Student: The target is a DUF6096 family protein from uncultured Cellulosilyticum sp.: MLYRTLTIGGKDYKLRLTTKHTVELEKKLGGNPVNGLMNMRNGALPSATYVSTCLHACLQPLNKNISMDKVYDLMDQAAEEGKGTLELIDVLSDVFQDCGLIPKDDPNEDAEEEEDGEEGNQEAE

The starting nanobody, numbered sequentially along its chain, is: QVQLQESGGGLVQAGGSLRLSCAASGSITSSTLAGWYRQAPGKQREFVAISHRNIIFYAGSVKGRFTISRDNAKNTVYLQMNSLEPEDTAVYYCNVIINYERYWGQGTQVTVSA

Here is the predicted structure of the unmutated complex.
């Protein structure tokens, strides 16, 4: 089962986006989740509303009954550990790539992550 | 405290290509938001391209012709510019956000002759 891991407070949270939760996320955001990052064109950082909504959706498939309030708490803990908005978007973009919202090929980066490897086995840890 | 140095600009005929480089004195990671902006004489600075890990946006006027890329091991961001048009003439600026601080380069001139 393909998933990404986000470690907060010493606990590992498994992130995956299923078709059901992708559709629900798109409805909440009013379109493709990648388009919700359009403010970055002006150098603006993604909003907490956007990040929390995406993170909440990615937590649903492999973690039972994660509420939005829990997501807010997790984001506060992540920030205390040096994982702000851009660091959280880092892992979310991997999830978006895994589920096909972002193309897998990155022509300018071969070594940063396992972006050019086995699709189902890039991230187990 | 991070310094950005653009290079690779110059004069080129319409239809030609240039590759811009932006070397950072600090570390660039996948979490670094990196981008290119440009300012033509008498106009406001405008967005050209940005990159953050797997997320890339282009201005509509350059989509399909320009490609942003990066080499994090070399702390460098690139802009490959193909099929250049006179309307692409501008000073091109690199921009990065590192540790939630925004840094700009001094710019490199690109001039596209008809």
């Amino acid at each position: 089962m393909l998933y990404r891991t986000l470690t907060i407070g010493g606990k590992d949270y498994k992130l995956r986006l299923t078709t059901k939760h992708t559709v629900e996320l798109e409805k909440k955001l009013g379109g493709n989740p990648v388009n919700g990052l359009m403010n970055m064109r002006n150098g603006a950082l993604p909003s907490a509303t956007y990040v929390s909504t995406c993170l909440h959706a990615c937590l649903q498939p492999l973690n039972k009954n994660i509420s939005m309030d829990k997501v807010y708490d997790l984001m506060d803990q992540a920030a205390e550990e040096g994982k702000g908005t851009l660091e959280l978007i880092d892992v979310l973009s991997d999830v978006f790539q895994d589920c096909g919202l972002i193309p897998k090929d990155d022509p300018n980066e071969d070594a940063e992550e396992e972006e050019d490897g086995e699709e189902g086995n890039q991230e187990a840890e | 405290q991070v310094q950005l140095q653009e290079s690779g600009g110059g004069l080129v005929q319409a239809g030609g290509s240039l590759r811009l480089s932006c070397a950072a004195s600090g570390s660039i990671t996948s979490s670094t938001l990196a981008g290119w902006y440009r300012q033509a004489p008498g106009k406001q600075r405008e967005f050209v391209a940005i990159s953050h890990r797997n997320i890339i946006f282009y201005a509509g006027s350059v989509k399909g012709r320009f490609t942003i890329s990066r080499d994090n091991a070399k702390n460098t961001v690139y802009l490959q510019m193909n099929s250049l048009e006179p309307e692409d003439t501008a000073v091109y600026y690199c921009n990065v956000i590192i540790n939630y601080e925004r840094y700009w380069g001094q710019g490199t001139q690109v001039t596209v002759s008809a």

All structures and binding effects here are predictions from modelled interfaces, not measurements.

What does swapping the binder's serine 30 to aspartate do in CDR1?

Tutor: Predicted binding is essentially unchanged. Ser30 hydrogen-bonds to target Asp90, which aspartate only grazes. The pose shifts, and binder His52 gains a hydrogen bond to Asp90 while binder Arg53 loses its salt bridge there, so the changes may offset each other. The starting design remains the baseline.

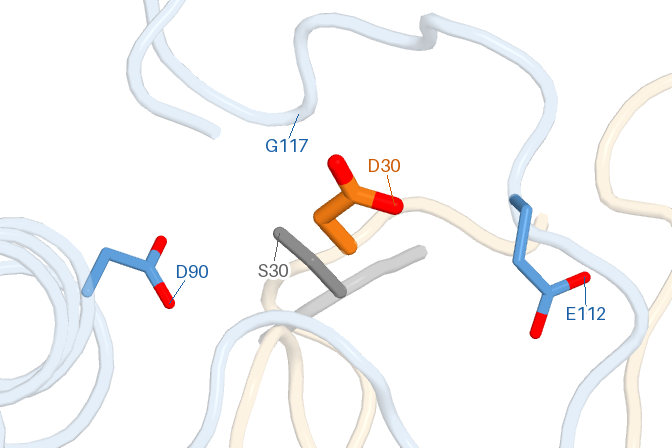
Serine 30 to aspartate near target Asp90, with the old side chain gray, the new one orange and target residues blue. Only one of the repeated predictions is pictured each time, with dashes for its possible hydrogen bonds; the text counts only contacts that most of the models share.

Student: What about tyrosine 100 to glycine, in CDR3?

Tutor: Predicted binding is sharply reduced. Tyr100 rests against target Leu45, Gly84 and Leu86, and hydrogen-bonds to Glu87 and the backbone of Thr85 and Leu86. Glycine has no side chain to offer, and no reliable pose emerges.

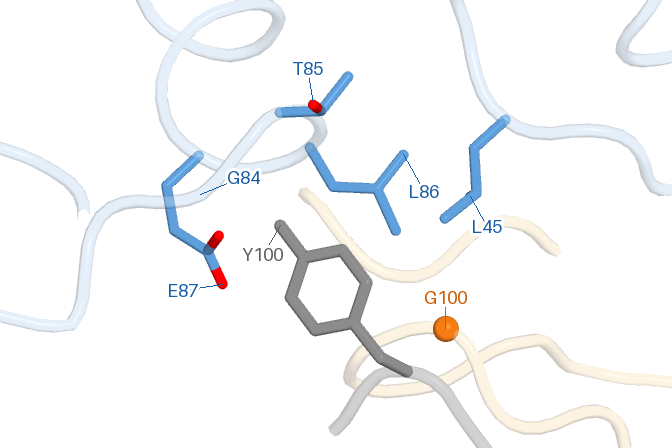
Tyrosine 100 to glycine, overlaid on the baseline pose beside target Leu45, Leu86 and Glu87.

Student: And arginine 53 to aspartate, in CDR2?

Tutor: The calculation strongly disfavors it. Arg53 forms salt bridges with target Asp90 and Asp94. Another carboxylate would probably be repelled by that pair, though the candidate's placement is uncertain.

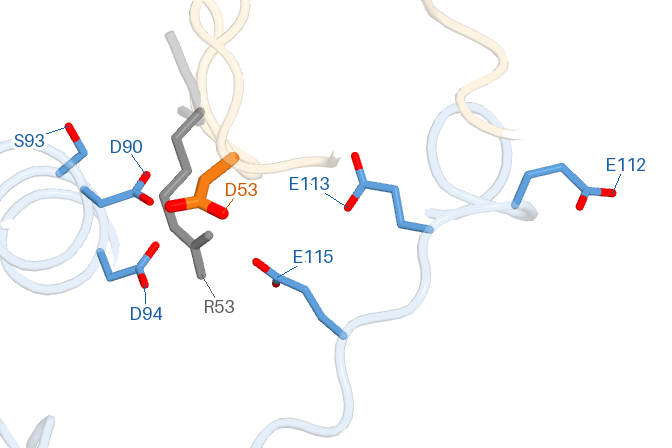
Arginine 53 to aspartate near target Asp90 and Asp94.

Student: Next door, how does asparagine 54 to serine fare?

Tutor: It is predicted to bind worse. Asn54 hydrogen-bonds to target Asp94 and leans on Gln97. In a shifted pose, serine merely brushes Ser93, Gln97 and Ile102, suggesting it is too short to replace the amide.

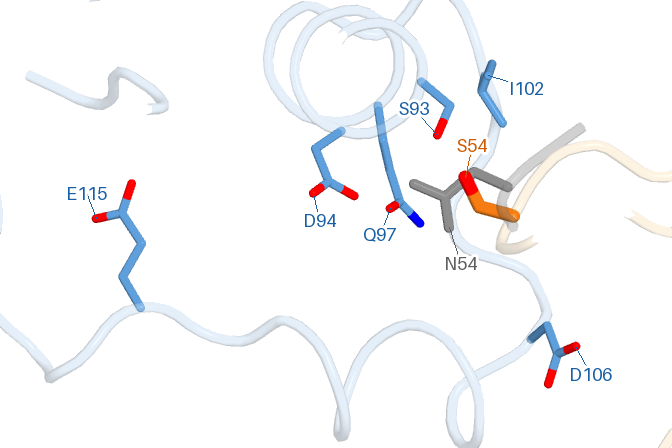
Asparagine 54 to serine among target Ser93, Asp94, Gln97 and Ile102.

Student: What happens with isoleucine 97 to glutamine, in CDR3?

Tutor: Predicted binding is greatly reduced. Ile97 makes only glancing contact with target Gly43, Leu45 and Leu86, and the glutamine candidate has no dependable pose. A polar amide may be a poor match for those leucines.

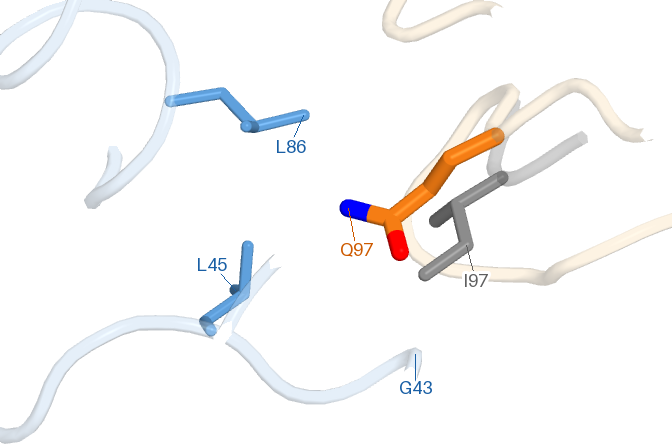
Isoleucine 97 to glutamine near target Gly43, Leu45 and Leu86.

Student: And leucine 33 to phenylalanine, in CDR1?

Tutor: That is predicted to diminish binding. Leu33 sits against target Met40. Phenylalanine is also hydrophobic, so its larger, rigid ring may be the difficulty, but the model is too uncertain to show this.

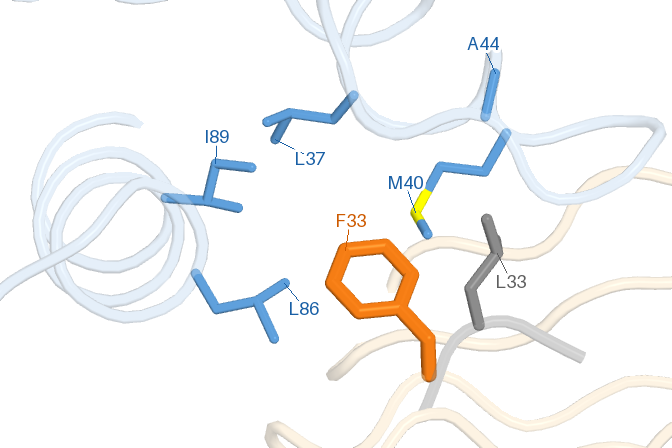
Leucine 33 to phenylalanine near target Met40, Leu86 and Ile89.

Student: How about histidine 52 to phenylalanine, in CDR2?

Tutor: The calculation disfavors it. His52 contacts target Leu86, Ile89 and Asp90 and hydrogen-bonds to the Leu86 backbone. Phenylalanine packs against Met40, Leu86 and Ile89 but cannot make that bond. As the pose moves, the binder also loses Ser30's bond to Asp90, and the contacts of Arg53 and Asn54 with Asp94.

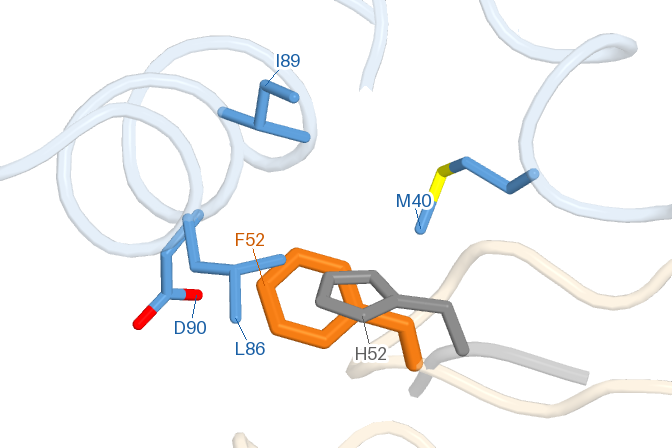
Histidine 52 to phenylalanine among target Met40, Leu86, Ile89 and Asp90.

Student: What does isoleucine 97 to methionine do?

Tutor: Predicted binding is improved. Methionine settles against target Leu86, which isoleucine scarcely reached, although the pose adjusts and binder Ser30 loses its bond to Asp90. Glutamine is similarly long, so the benefit probably comes from reach combined with nonpolar character. This candidate becomes the baseline, carrying Met97 forward.

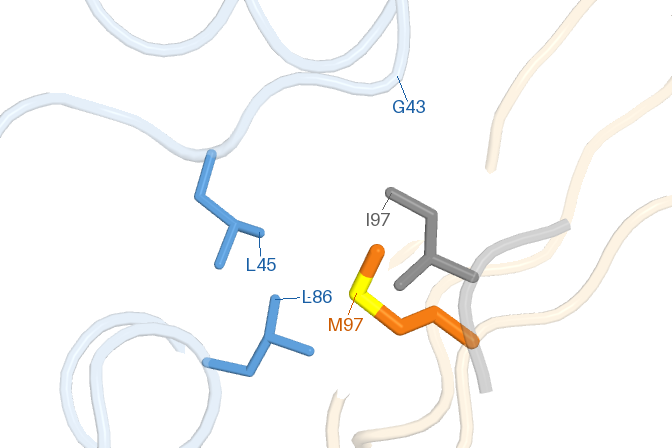
Isoleucine 97 to methionine near target Gly43, Leu45 and Leu86.

Student: And tyrosine 100 to arginine?

Tutor: It is predicted to bind far worse, and no trustworthy pose is found. Arginine could in principle pair with target Glu87, but its flexible, charged side chain likely substitutes poorly for a ring lying against Leu45 and Leu86.

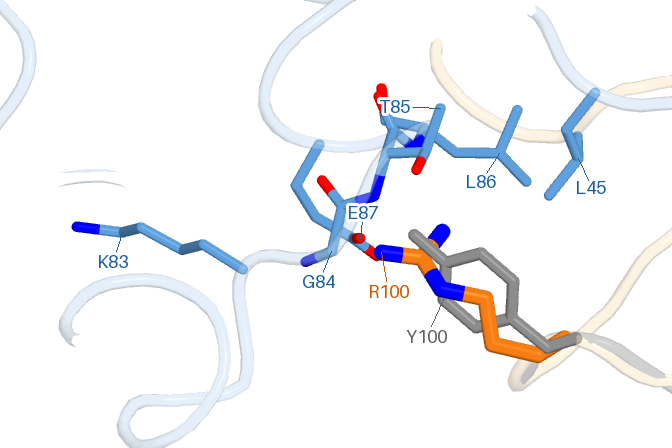
Tyrosine 100 to arginine, overlaid on the baseline pose beside target Leu45, Leu86 and Glu87.

Student: What about serine 51 to arginine, in CDR2?

Tutor: Predicted binding is reduced. Ser51 has no consistent target contact, whereas arginine forms a salt bridge with target Glu109. But the binder shifts, losing His52's bond to the Leu86 backbone and the contacts of Arg53 and Asn54 with Asp94. The new bridge seems to cost more than it brings.

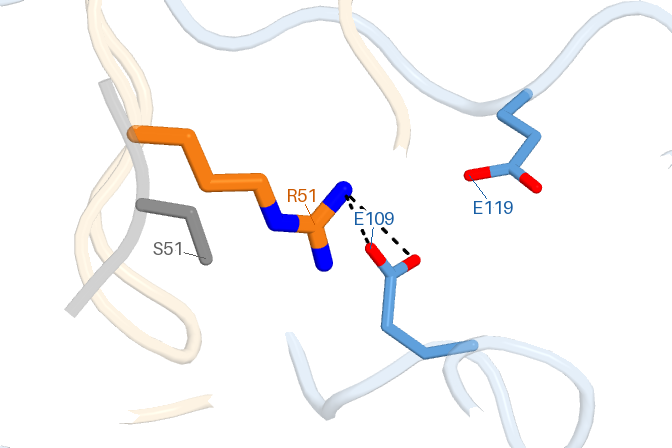
Serine 51 to arginine with target Glu109 and Glu119.

Student: How does tyrosine 100 to leucine fare?

Tutor: It is strongly disfavored by the calculation, with no credible pose. Leucine is hydrophobic but lacks tyrosine's flat ring and hydroxyl. Together with glycine and arginine, this suggests that the target's Gly84 to Glu87 stretch needs both packing and well-placed hydrogen bonds.

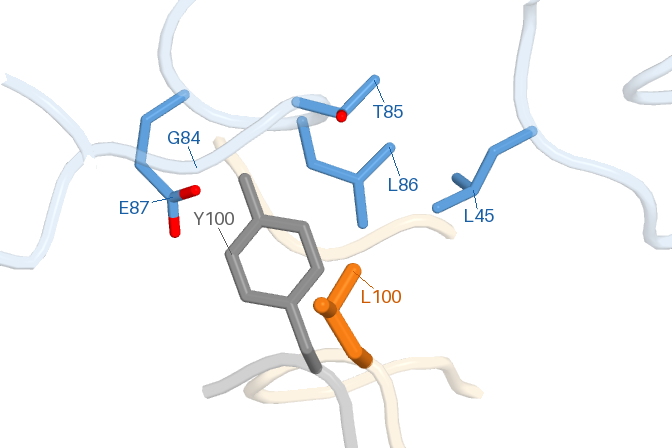
Tyrosine 100 to leucine beside target Leu45 and Gly84 through Glu87.

Student: And leucine 33 to glutamate?

Tutor: That is predicted to diminish binding greatly. The pose is unresolved, but a charge would presumably be unwelcome where leucine meets target Met40. Given the phenylalanine result, both size and nonpolar character seem to matter.

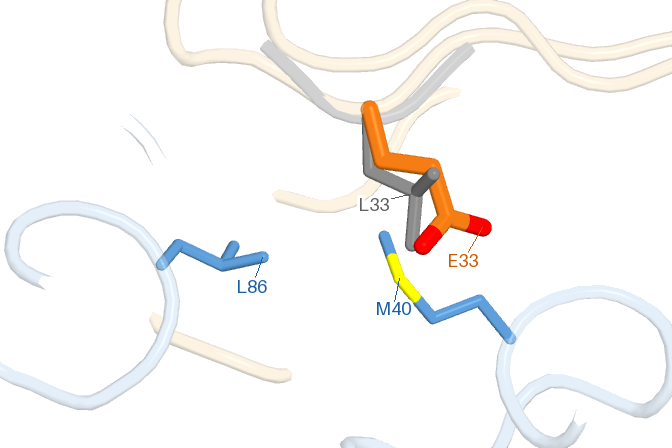
Leucine 33 to glutamate, overlaid on the baseline pose near target Met40 and Leu86.

Student: What happens with phenylalanine 57 to glutamine, in CDR2?

Tutor: Predicted binding is heavily reduced. Phe57 lies across target Val34, Leu37, Met38 and Arg41, a largely hydrophobic helical surface. Glutamine yields no reliable pose, plausibly because a slim polar side chain cannot cover that patch.

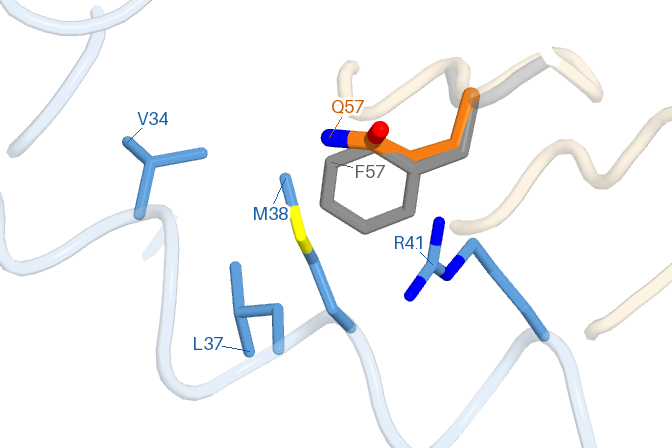
Phenylalanine 57 to glutamine, overlaid on the baseline pose against target Val34, Leu37, Met38 and Arg41.

Student: What does histidine 52 to phenylalanine do with Met97 in place?

Tutor: It is again predicted to bind worse. In this baseline, His52 touches target Met40 and Leu86 and hydrogen-bonds to Asp90 and the Leu86 backbone. Phenylalanine only packs against Met40 and Ile89. The pose shifts: binder Arg53 gains a salt bridge to Asp105 and Asn54 bonds to the Pro103 and Lys104 backbone, but Arg53's packing on Asp90 and Asp94 and Asn54's bond to Asp94 disappear. Histidine's polar ring may help hold CDR2 in register.

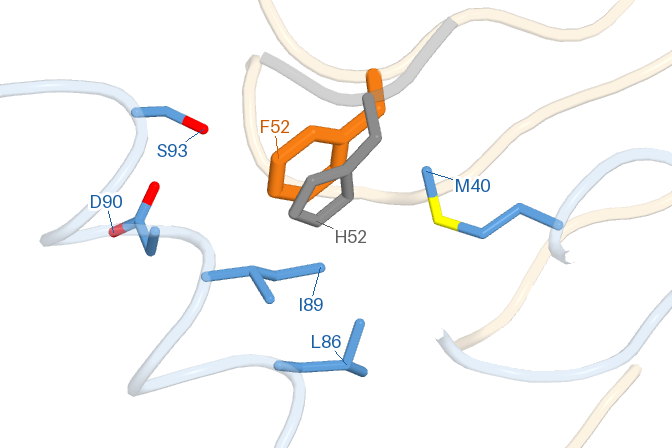
Histidine 52 to phenylalanine in the Met97 design, near target Met40, Leu86, Ile89 and Asp90.

Student: And arginine 53 to histidine?

Tutor: This swap is predicted to boost binding. Arginine contacts target Asp90 and Asp94 but now forms a salt bridge only with Asp94. Histidine packs against and hydrogen-bonds to both. In the adjusted pose, binder Ser30 regains its bond to Asp90 and Ser31 meets Glu87. A compact hydrogen-bond donor apparently suits this acidic pair, even without a salt bridge. The baseline now carries His53 and Met97.

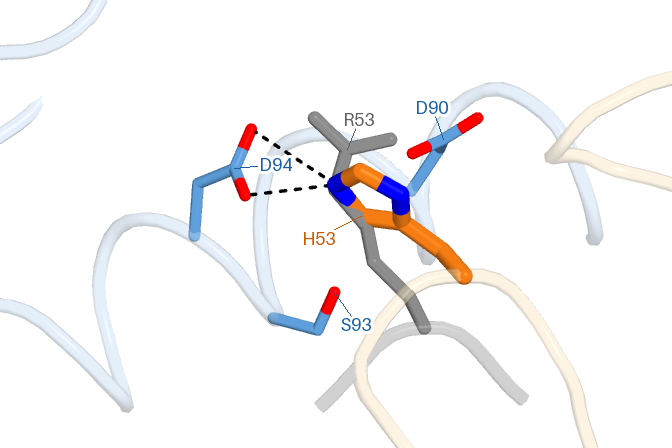
Arginine 53 to histidine beside target Asp90, Ser93 and Asp94.

Student: How about asparagine 54 to tyrosine?

Tutor: The calculation disfavors it. Asn54 now hydrogen-bonds to target Asp94 and to both the side chain and backbone of Ser93. Tyrosine, in a shifted pose, touches Ser93, Asp94, Gln97 and Ile102 but keeps none of those bonds. As with serine, losing the amide seems to be the cost.

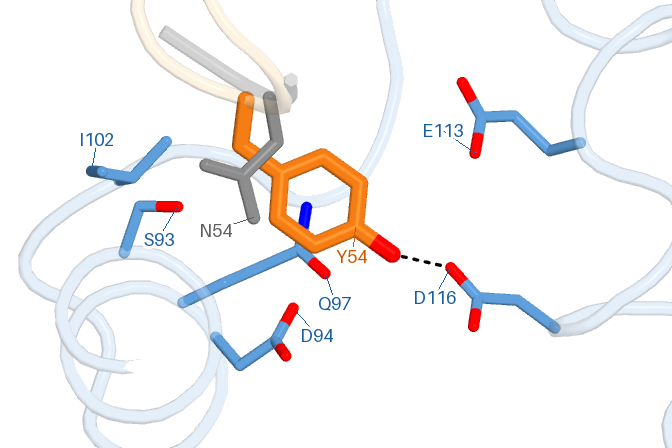
Asparagine 54 to tyrosine among target Ser93, Asp94, Gln97 and Ile102.

Student: And serine 31 to lysine, in CDR1?

Tutor: Predicted binding is reduced. Ser31 contacts target Glu87 and hydrogen-bonds to Asp90, while lysine just rests against Asp90 without a salt bridge. The binder moves, and His52 gains a bond to Asp90, but Ser30 loses its own, Leu33 leaves Leu86 and His52 leaves Ile89. Lysine's length may outweigh its complementary charge.

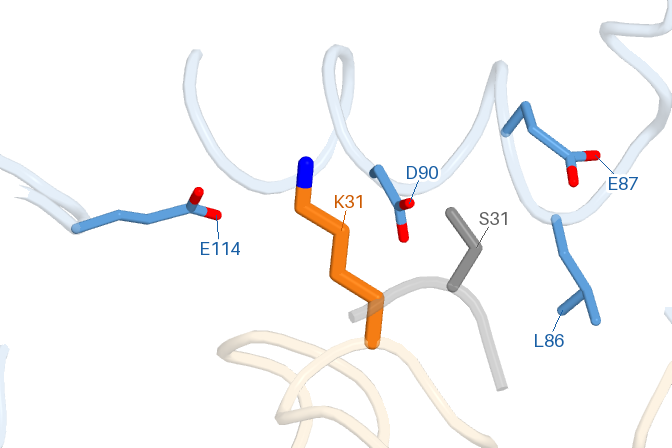
Serine 31 to lysine near target Leu86, Glu87 and Asp90.

Student: What does phenylalanine 57 to valine do?

Tutor: It is predicted to bind much worse, and the pose becomes uncertain. Valine is nonpolar but probably too small to span target Val34, Leu37, Met38 and Arg41. With the glutamine result, this points to a need for a broad hydrophobic surface.

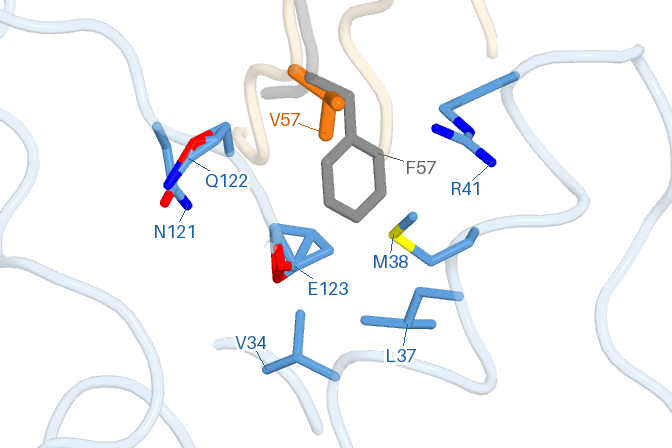
Phenylalanine 57 to valine, overlaid on the baseline pose against target Val34, Leu37, Met38 and Arg41.

Student: Which design is best overall?

Tutor: The one combining isoleucine 97 to methionine with arginine 53 to histidine. It has a confidently modelled interface and is predicted to bind far better than the start: QVQLQESGGGLVQAGGSLRLSCAASGSITSSTLAGWYRQAPGKQREFVAISHHNIIFYAGSVKGRFTISRDNAKNTVYLQMNSLEPEDTAVYYCNVMINYERYWGQGTQVTVSA

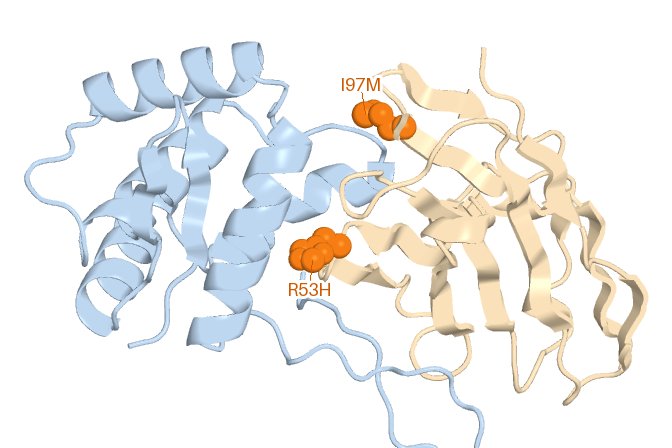
The final complex, with the target pale blue, the binder pale orange and the His53 and Met97 side chains as orange spheres.

Student: So what does this target want from a binder?

Tutor: The predictions favor two aromatic anchors: binder Phe57 on the target's Val34, Leu37, Met38 and Arg41 patch, and Tyr100 packing and hydrogen-bonding around Leu45 and Gly84 through Glu87. They also favor medium-sized nonpolar side chains, with Leu33 against target Met40 and Leu86, and Met97 against Leu45 and Leu86.

Along the target helix from Leu86 to Gln97, they favor compact hydrogen-bonding residues: binder Ser31, His52, His53 and Asn54. Position 30 appears more tolerant, accepting aspartate.

They disfavor shrinking either anchor, putting a charge or ring at 33 or a polar side chain at 97, facing Asp90 and Asp94 with an acid at 53, and trading hydrogen bonds for bulk at 52 or 54. Long positive side chains at 31, 51 or 100 are disfavored too, despite the target's many acidic residues.